The starting design was an antibody Fv of 223 residues, and it had no well-defined way of sitting on its target, a Ner winged helix-turn-helix DNA-binding domain-containing protein from Deltaproteobacteria bacterium RIFOXYD12_FULL_56_24. All structures and binding outcomes here were computed, and none came from an assay.

Target sequence: MDNQKPPQKPAERRAWIKYRLELAGYNFAKLSREHGLYRTAAKIALDKPYPRMERAIAEKIGVPPEVIWPERYQPVKQNSKRRRHKQ

Starting design: VH: QVQLQESGPGLVAPSQSLSITCTVSGFSLTSYDVNWVRQPPGKGLEWLGMIESDGDTYYNSALKSRLSISKDNSKSQVFLKMNSLHTDDTARYYCARAYPDGLDYWGQGTTLTVSS VL: DIVLTQSPASLSASVGETVTITCRASGNIRKFLAWYQQKQGKSPQLLVYSASNLADGVPSRFSGSGSGTQYSLKINSLQPEDFGSYYCQHAWDDPSTFGGGTKLEIK

Residues are numbered sequentially along each chain, and each trial mutated the running best.

## Trial 1

Light-chain W92Q + D93H in CDR-L3 came with heavy-chain D54W in CDR-H2. None of the old residues had contacts that could be assigned. The variant was predicted to bind worse and was dropped. It too lacked a settled pose, leaving no structural explanation.

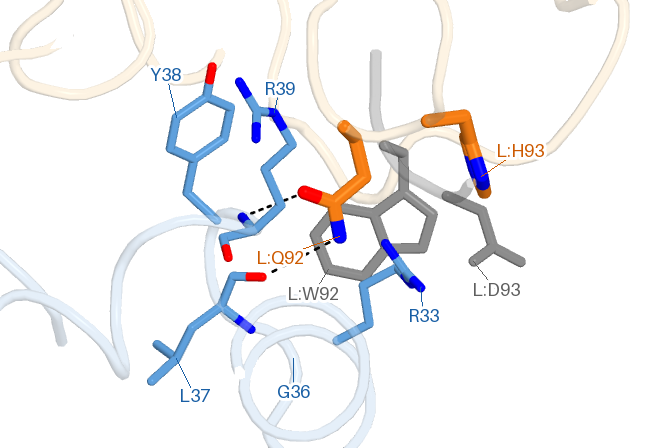
Light-chain W92Q + D93H near target R33, G36, L37, Y38 and R39, with old side chains in gray, new ones in orange and target residues in blue. Each close-up shows one of several predicted models, with close polar atoms joined by dashes; the text follows the consensus of the predictions, so the two can differ.

## Trial 2

Light-chain A91L + W92F changed adjacent CDR-L3 residues, again with no known partners. The modelled interface improved, and this became the running best. A pose emerged in which L91 made a backbone hydrogen bond to target R33, while F92 lay against the same arginine. The reshaped loop may have fitted R33 better, though neither mutation can be credited alone.

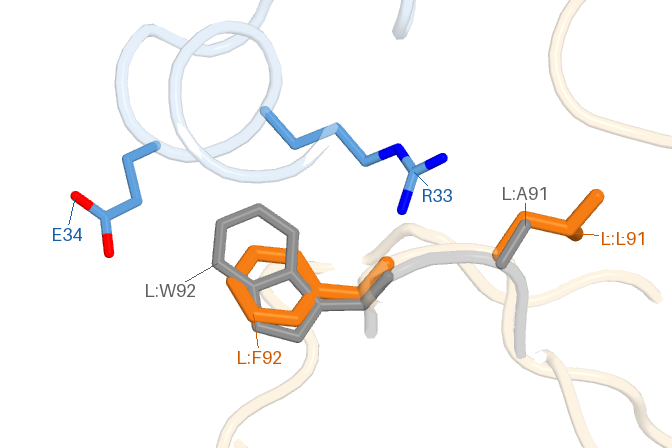
Light-chain A91L + W92F beside target R33 and E34.

## Trial 3

Heavy-chain D56T was combined with light-chain R30T + D94S. D56 had formed salt bridges with target K18 and K43. R30, in CDR-L1, had rested on target E34 and hydrogen-bonded to its backbone, while D94 had a hydrogen bond to target N27 and a salt bridge to R39.

Predicted affinity was far lower, and no reliable pose remained. Removing two carboxylates that faced basic residues was the likely cost.

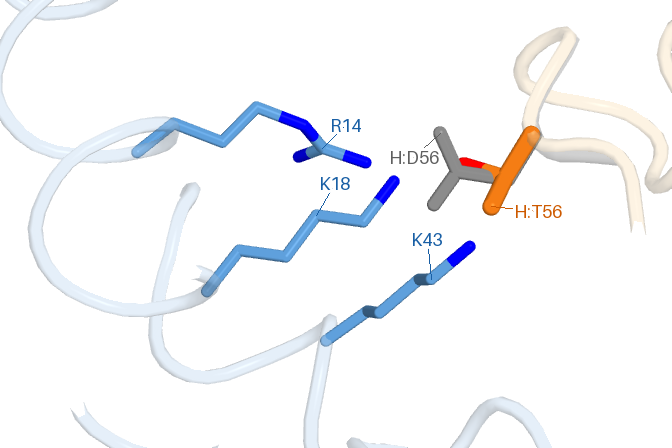
Heavy-chain D56T with target R14, K18 and K43.

## Trial 4

Heavy-chain D101N altered a CDR-H3 residue lying against target Y38, and light-chain F32L replaced a CDR-L1 ring covering target R33 and G36. The modelled interface deteriorated sharply, leaving the antibody's placement uncertain. Leucine may have been a poor substitute for a flat ring, or the lost charge may have mattered.

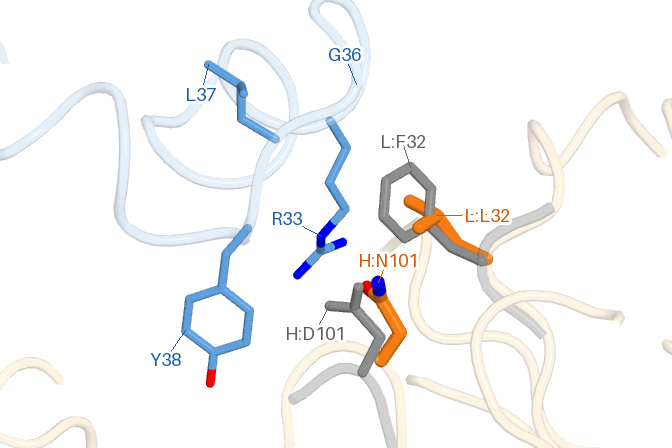
Light-chain F32L and heavy-chain D101N around target R33, G36, L37 and Y38.

## Trial 5

Heavy-chain D56E lengthened the acid paired with target K18 and K43, while light-chain D94T removed the one meeting target N27 and R39. This variant was expected to be a much weaker binder and had no dependable pose. Keeping the charge at heavy-chain 56 was not enough, perhaps because reach mattered too, or because light-chain 94 needed its own charge.

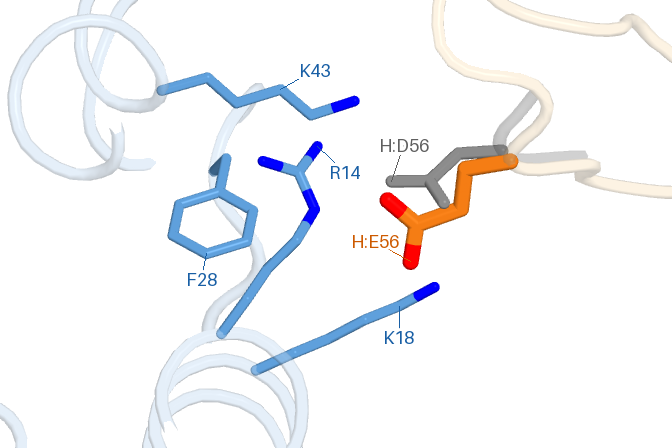
Heavy-chain D56E among target R14, K18, F28 and K43.

## Trial 6

Light-chain D94E, on its own, extended the aspartate that bonded to target N27 and R39. The mutation was predicted to be deleterious. Glutamate kept both the hydrogen bond and the salt bridge, but light-chain F32 lost its contact with target G36. Accommodating the extra methylene may have shifted the packing nearby.

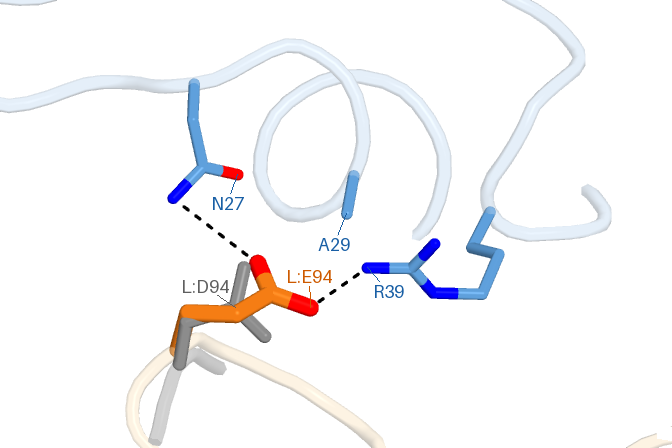
Light-chain D94E next to target N27, A29 and R39.

## Trial 7

Heavy-chain D54W was paired with light-chain D93E. D54 had bridged target R14 and K43, and D93 had lain against target K30 in a salt bridge. Predicted affinity was lower, with no clear pose. Putting a bulky, neutral indole between two positive side chains seems the likelier cause, although it was not tested alone.

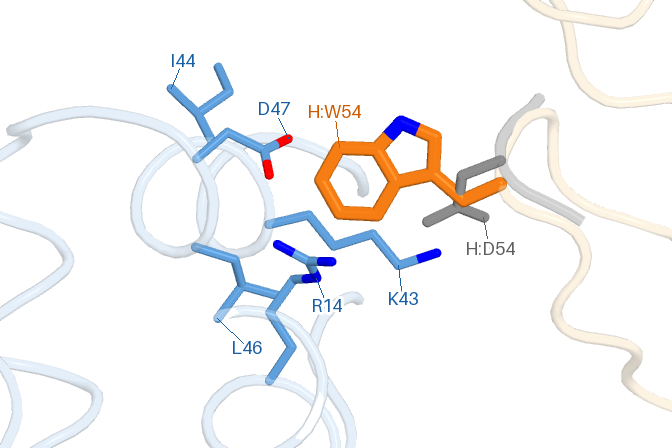
Heavy-chain D54W with target R14, K43, I44, L46 and D47.

## Trial 8

Heavy-chain Y58F removed the hydroxyl from a CDR-H2 tyrosine that had only grazed target N27 and R39. The variant was predicted to bind better and became the running best. F58 now packed against target R39. Without a hydroxyl to accommodate, the ring could probably settle closer to the arginine, whose flat, charged end suits an aromatic partner.

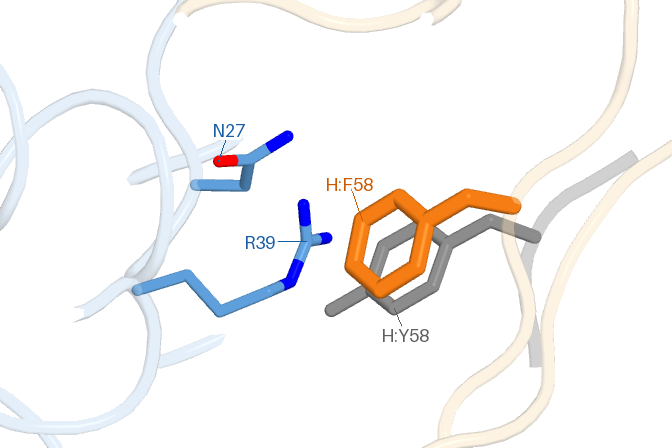
Heavy-chain Y58F beside target N27 and R39.

## Trial 9

Heavy-chain F58W enlarged the ring on target R39. It came with light-chain R30M + F32T, where R30 had by now only brushed target R33 and E34, and F32 had covered target R33 and G36. The combination was predicted to be strongly deleterious, and the pose became unresolved. Changing both phenylalanines may have disturbed the packing at two arginines at once.

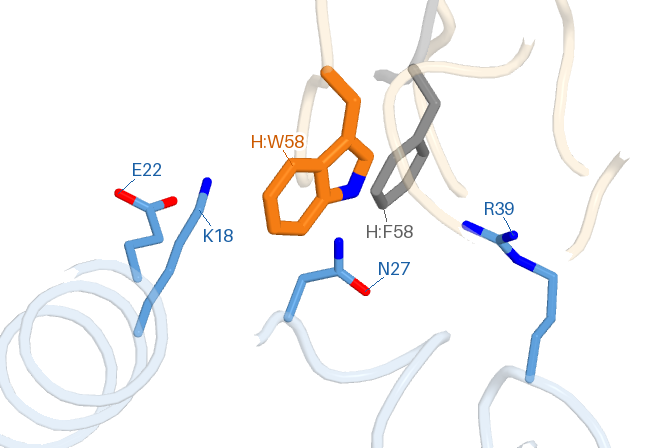
Heavy-chain F58W near target K18, E22, N27 and R39.

## Trial 10

Heavy-chain D56N + P100L neutralized the partner of target K18 and K43 and replaced a CDR-H3 proline at the edge of target Y38. Predicted affinity fell steeply, and the antibody could not be placed reliably. Asparagine has roughly the shape of aspartate, which points to the lost charge, though removing proline could also have loosened its loop.

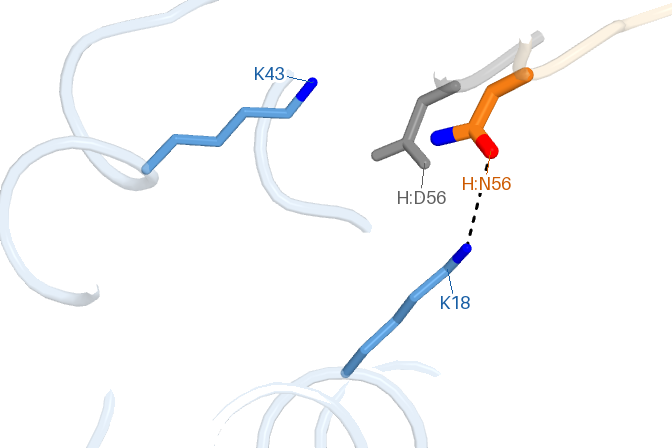
Heavy-chain D56N with target K18 and K43.

## Trial 11

Heavy-chain S53D + P100D added two acids. S53 had no lasting target contact, and P100 had only a faint one with target Y38. The result was expected to be a weaker binder. D53 skimmed target T40, and D100 skimmed target R33 and Y38. Neither formed a salt bridge, so the new charges may have shed water for little return.

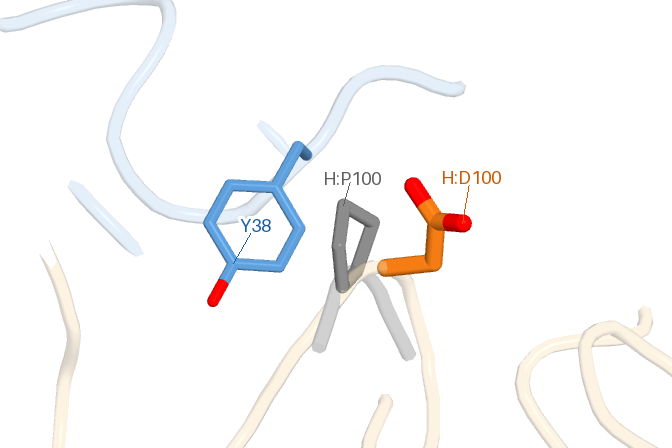
Heavy-chain P100D beside target Y38.

## Trial 12

Heavy-chain P100W alone replaced the proline that grazed target Y38. The modelled interface deteriorated. Tryptophan did pack against Y38, but light-chain F32 came away from target G36. The larger side chain may have made its contact at the expense of the neighboring fit.

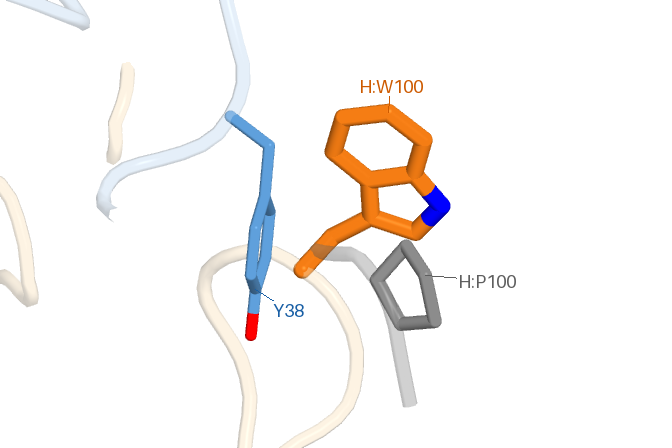
Heavy-chain P100W beside target Y38.

## Trial 13

Heavy-chain D54Y + F58L + P100I changed the acid bridging target R14 and K43, the ring on target R39 and the proline near target Y38. The variant was predicted to bind far worse and lacked a convincing pose. Lost salt bridges, lost aromatic packing and an altered loop could each have contributed.

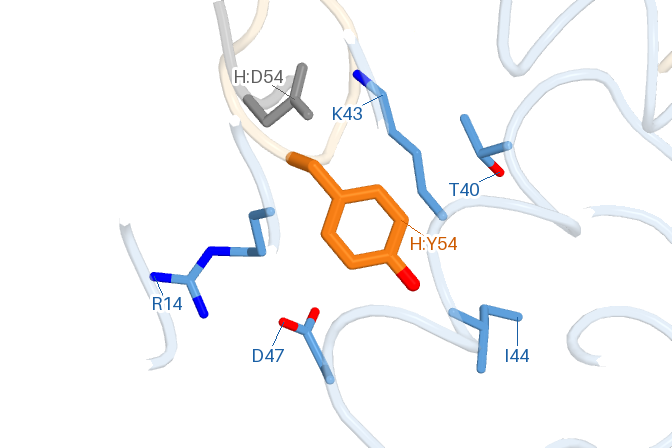
Heavy-chain D54Y among target R14, T40, K43, I44 and D47.

## Trial 14

Heavy-chain F58D + D101E put an acid in place of the ring on target R39 and lengthened an aspartate then in light contact with target R33 and Y38. Predicted affinity was much lower.

E101 gained a salt bridge to target R33 and packed against Y38, but D58 found no steady partner. Heavy-chain D33 also lost its hydrogen bond to target Y38, and light-chain F32 left target G36. These losses apparently outweighed the new charge pair.

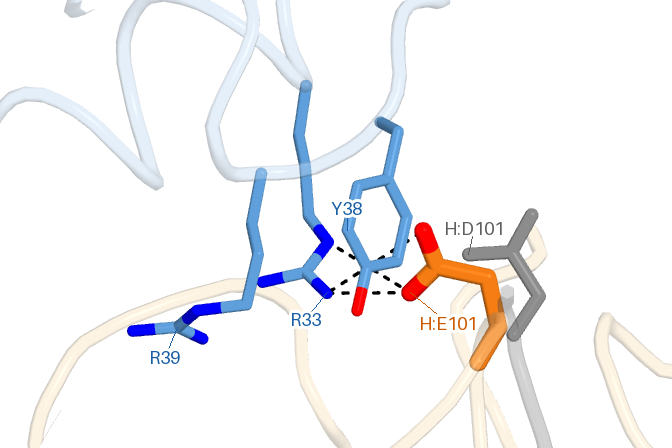
Heavy-chain D101E with target R33, Y38 and R39.

## Trial 15

Heavy-chain Y32S, in CDR-H1, accompanied light-chain F92G + D93S. F92 had lain against target R33, while neither Y32 nor D93 had a persistent target contact at this stage. The set was predicted to be beneficial and was carried forward as the running best.

G92 and S93 only brushed target R33, and heavy-chain S32 stayed out of contact. The gains appeared elsewhere: light-chain F32 reached target L37, and light-chain D94 added a salt bridge to target R33. A slimmer CDR-L3 may have let these neighbors approach, although no single mutation was isolated.

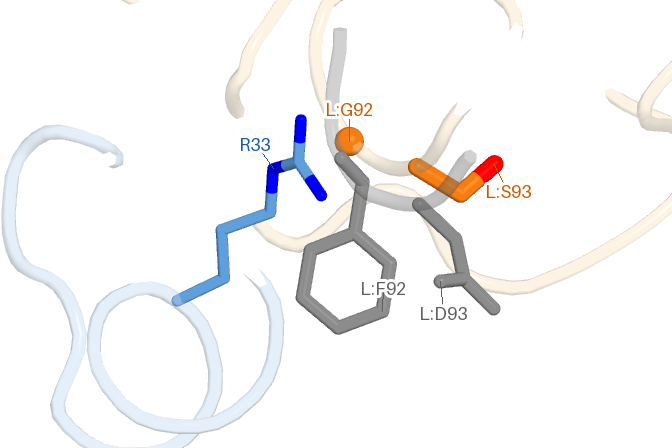
Light-chain F92G + D93S next to target R33.

## Trial 16

Light-chain F32M + G92L + S93G replaced the ring spanning target R33, G36 and L37, along with the two small residues bordering R33. The modelled interface deteriorated greatly. The antibody took a different pose, with M32 on target A15, W16 and Y19, L92 on target E12, and G93 just reaching target A11, E12 and A15. Losing the ring while adding bulk at light-chain 92 probably spoiled the earlier fit.

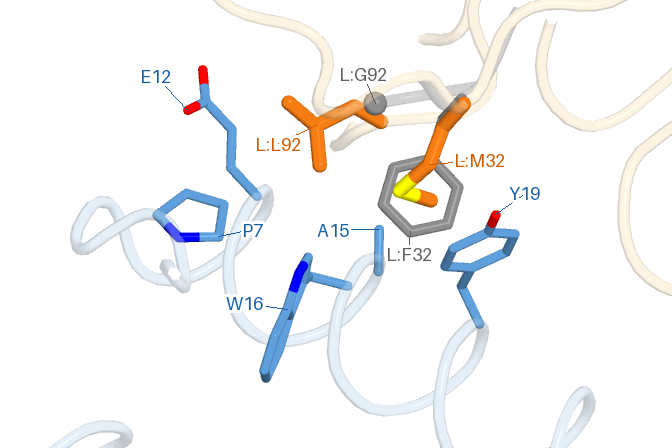
Light-chain F32M + G92L with target P7, E12, A15, W16 and Y19.

## Trial 17

Heavy-chain D56R + F58Y came with light-chain D94F. D56 had paired with target K18 and K43, F58 had rested on target R39, and D94 had bridged target R33 and R39. The variant was expected to be a far weaker binder, with no settled pose. An arginine facing two lysines was probably repelled, compounding the loss of both acids and the return of the less favored tyrosine.

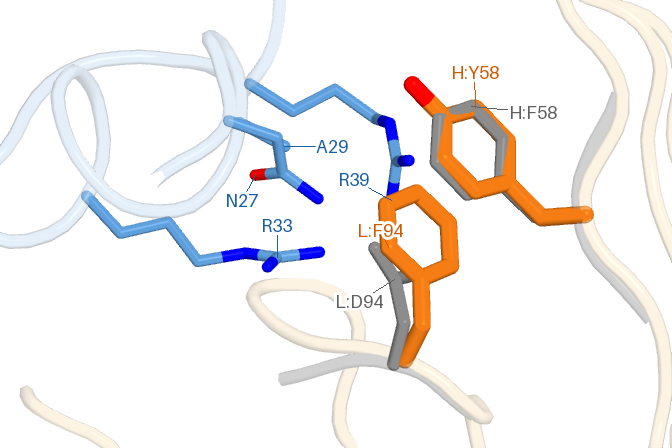
Light-chain D94F and heavy-chain F58Y near target N27, A29, R33 and R39.

## Trial 18

Heavy-chain Y99H changed a CDR-H3 residue with no consistent target contact. It was predicted to be neutral, and the running best stayed as it was. Histidine made only glancing contact with target Y38, suggesting a position at the margin of the interface.

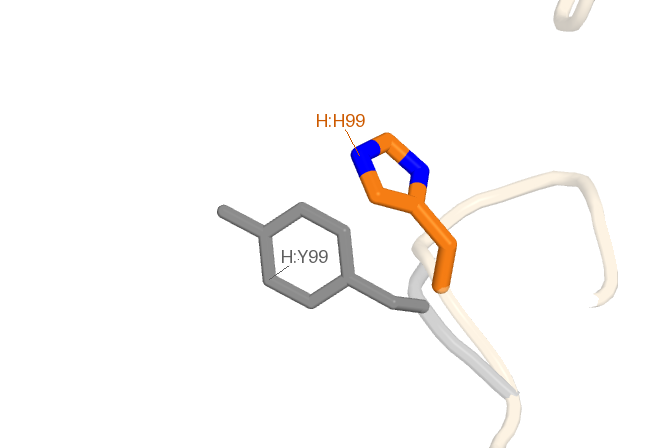
Heavy-chain Y99H, with no target residue near enough to be drawn.

## The overall best design

The best design came from trial 15 and carried heavy-chain Y32S + Y58F and light-chain A91L + W92G + D93S. It was predicted to bind far better than the starting design, with moderate confidence in its modelled interface.

Final design: VH: QVQLQESGPGLVAPSQSLSITCTVSGFSLTSSDVNWVRQPPGKGLEWLGMIESDGDTFYNSALKSRLSISKDNSKSQVFLKMNSLHTDDTARYYCARAYPDGLDYWGQGTTLTVSS VL: DIVLTQSPASLSASVGETVTITCRASGNIRKFLAWYQQKQGKSPQLLVYSASNLADGVPSRFSGSGSGTQYSLKINSLQPEDFGSYYCQHLGSDPSTFGGGTKLEIK

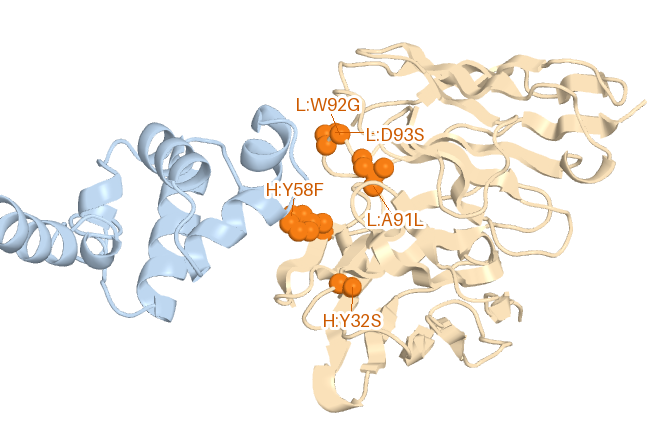
The whole final complex, with the target in pale blue, the binder in pale orange and side chains that differ from the start as orange spheres.

## What this target wants

The predictions favored precisely placed acids against a largely basic surface. Heavy-chain E52, D54 and D56 all paired with target K43, and also reached target R39, R14 and K18, respectively. Light-chain D94 bridged target R33 and R39, and aspartate was preferred there to the longer glutamate.

Close packing surrounded those charges. Heavy-chain M50 and F58 lay against target R39, with phenylalanine favored over tyrosine at 58. Target Y38 was held by heavy-chain P100 and a hydrogen bond from heavy-chain D33. Light-chain F32 covered target R33, G36 and L37, light-chain R30 rested on target E34, and light-chain L91 made a backbone hydrogen bond to target R33. Small residues at light-chain 92 and 93 seemed to suit this arrangement. Heavy-chain D33, M50 and E52 were never mutated, so their roles rest on the modelled structure alone.

The predictions argued against removing the acids at heavy-chain 54 and 56 or light-chain 94, or the rings at heavy-chain 58 and light-chain 32, though those changes always came with others. They also disfavored every variant that replaced heavy-chain P100. Extra charge or bulk was no shortcut: a new contact did not raise predicted affinity when existing ones, notably light-chain F32 on target G36, were lost along the way.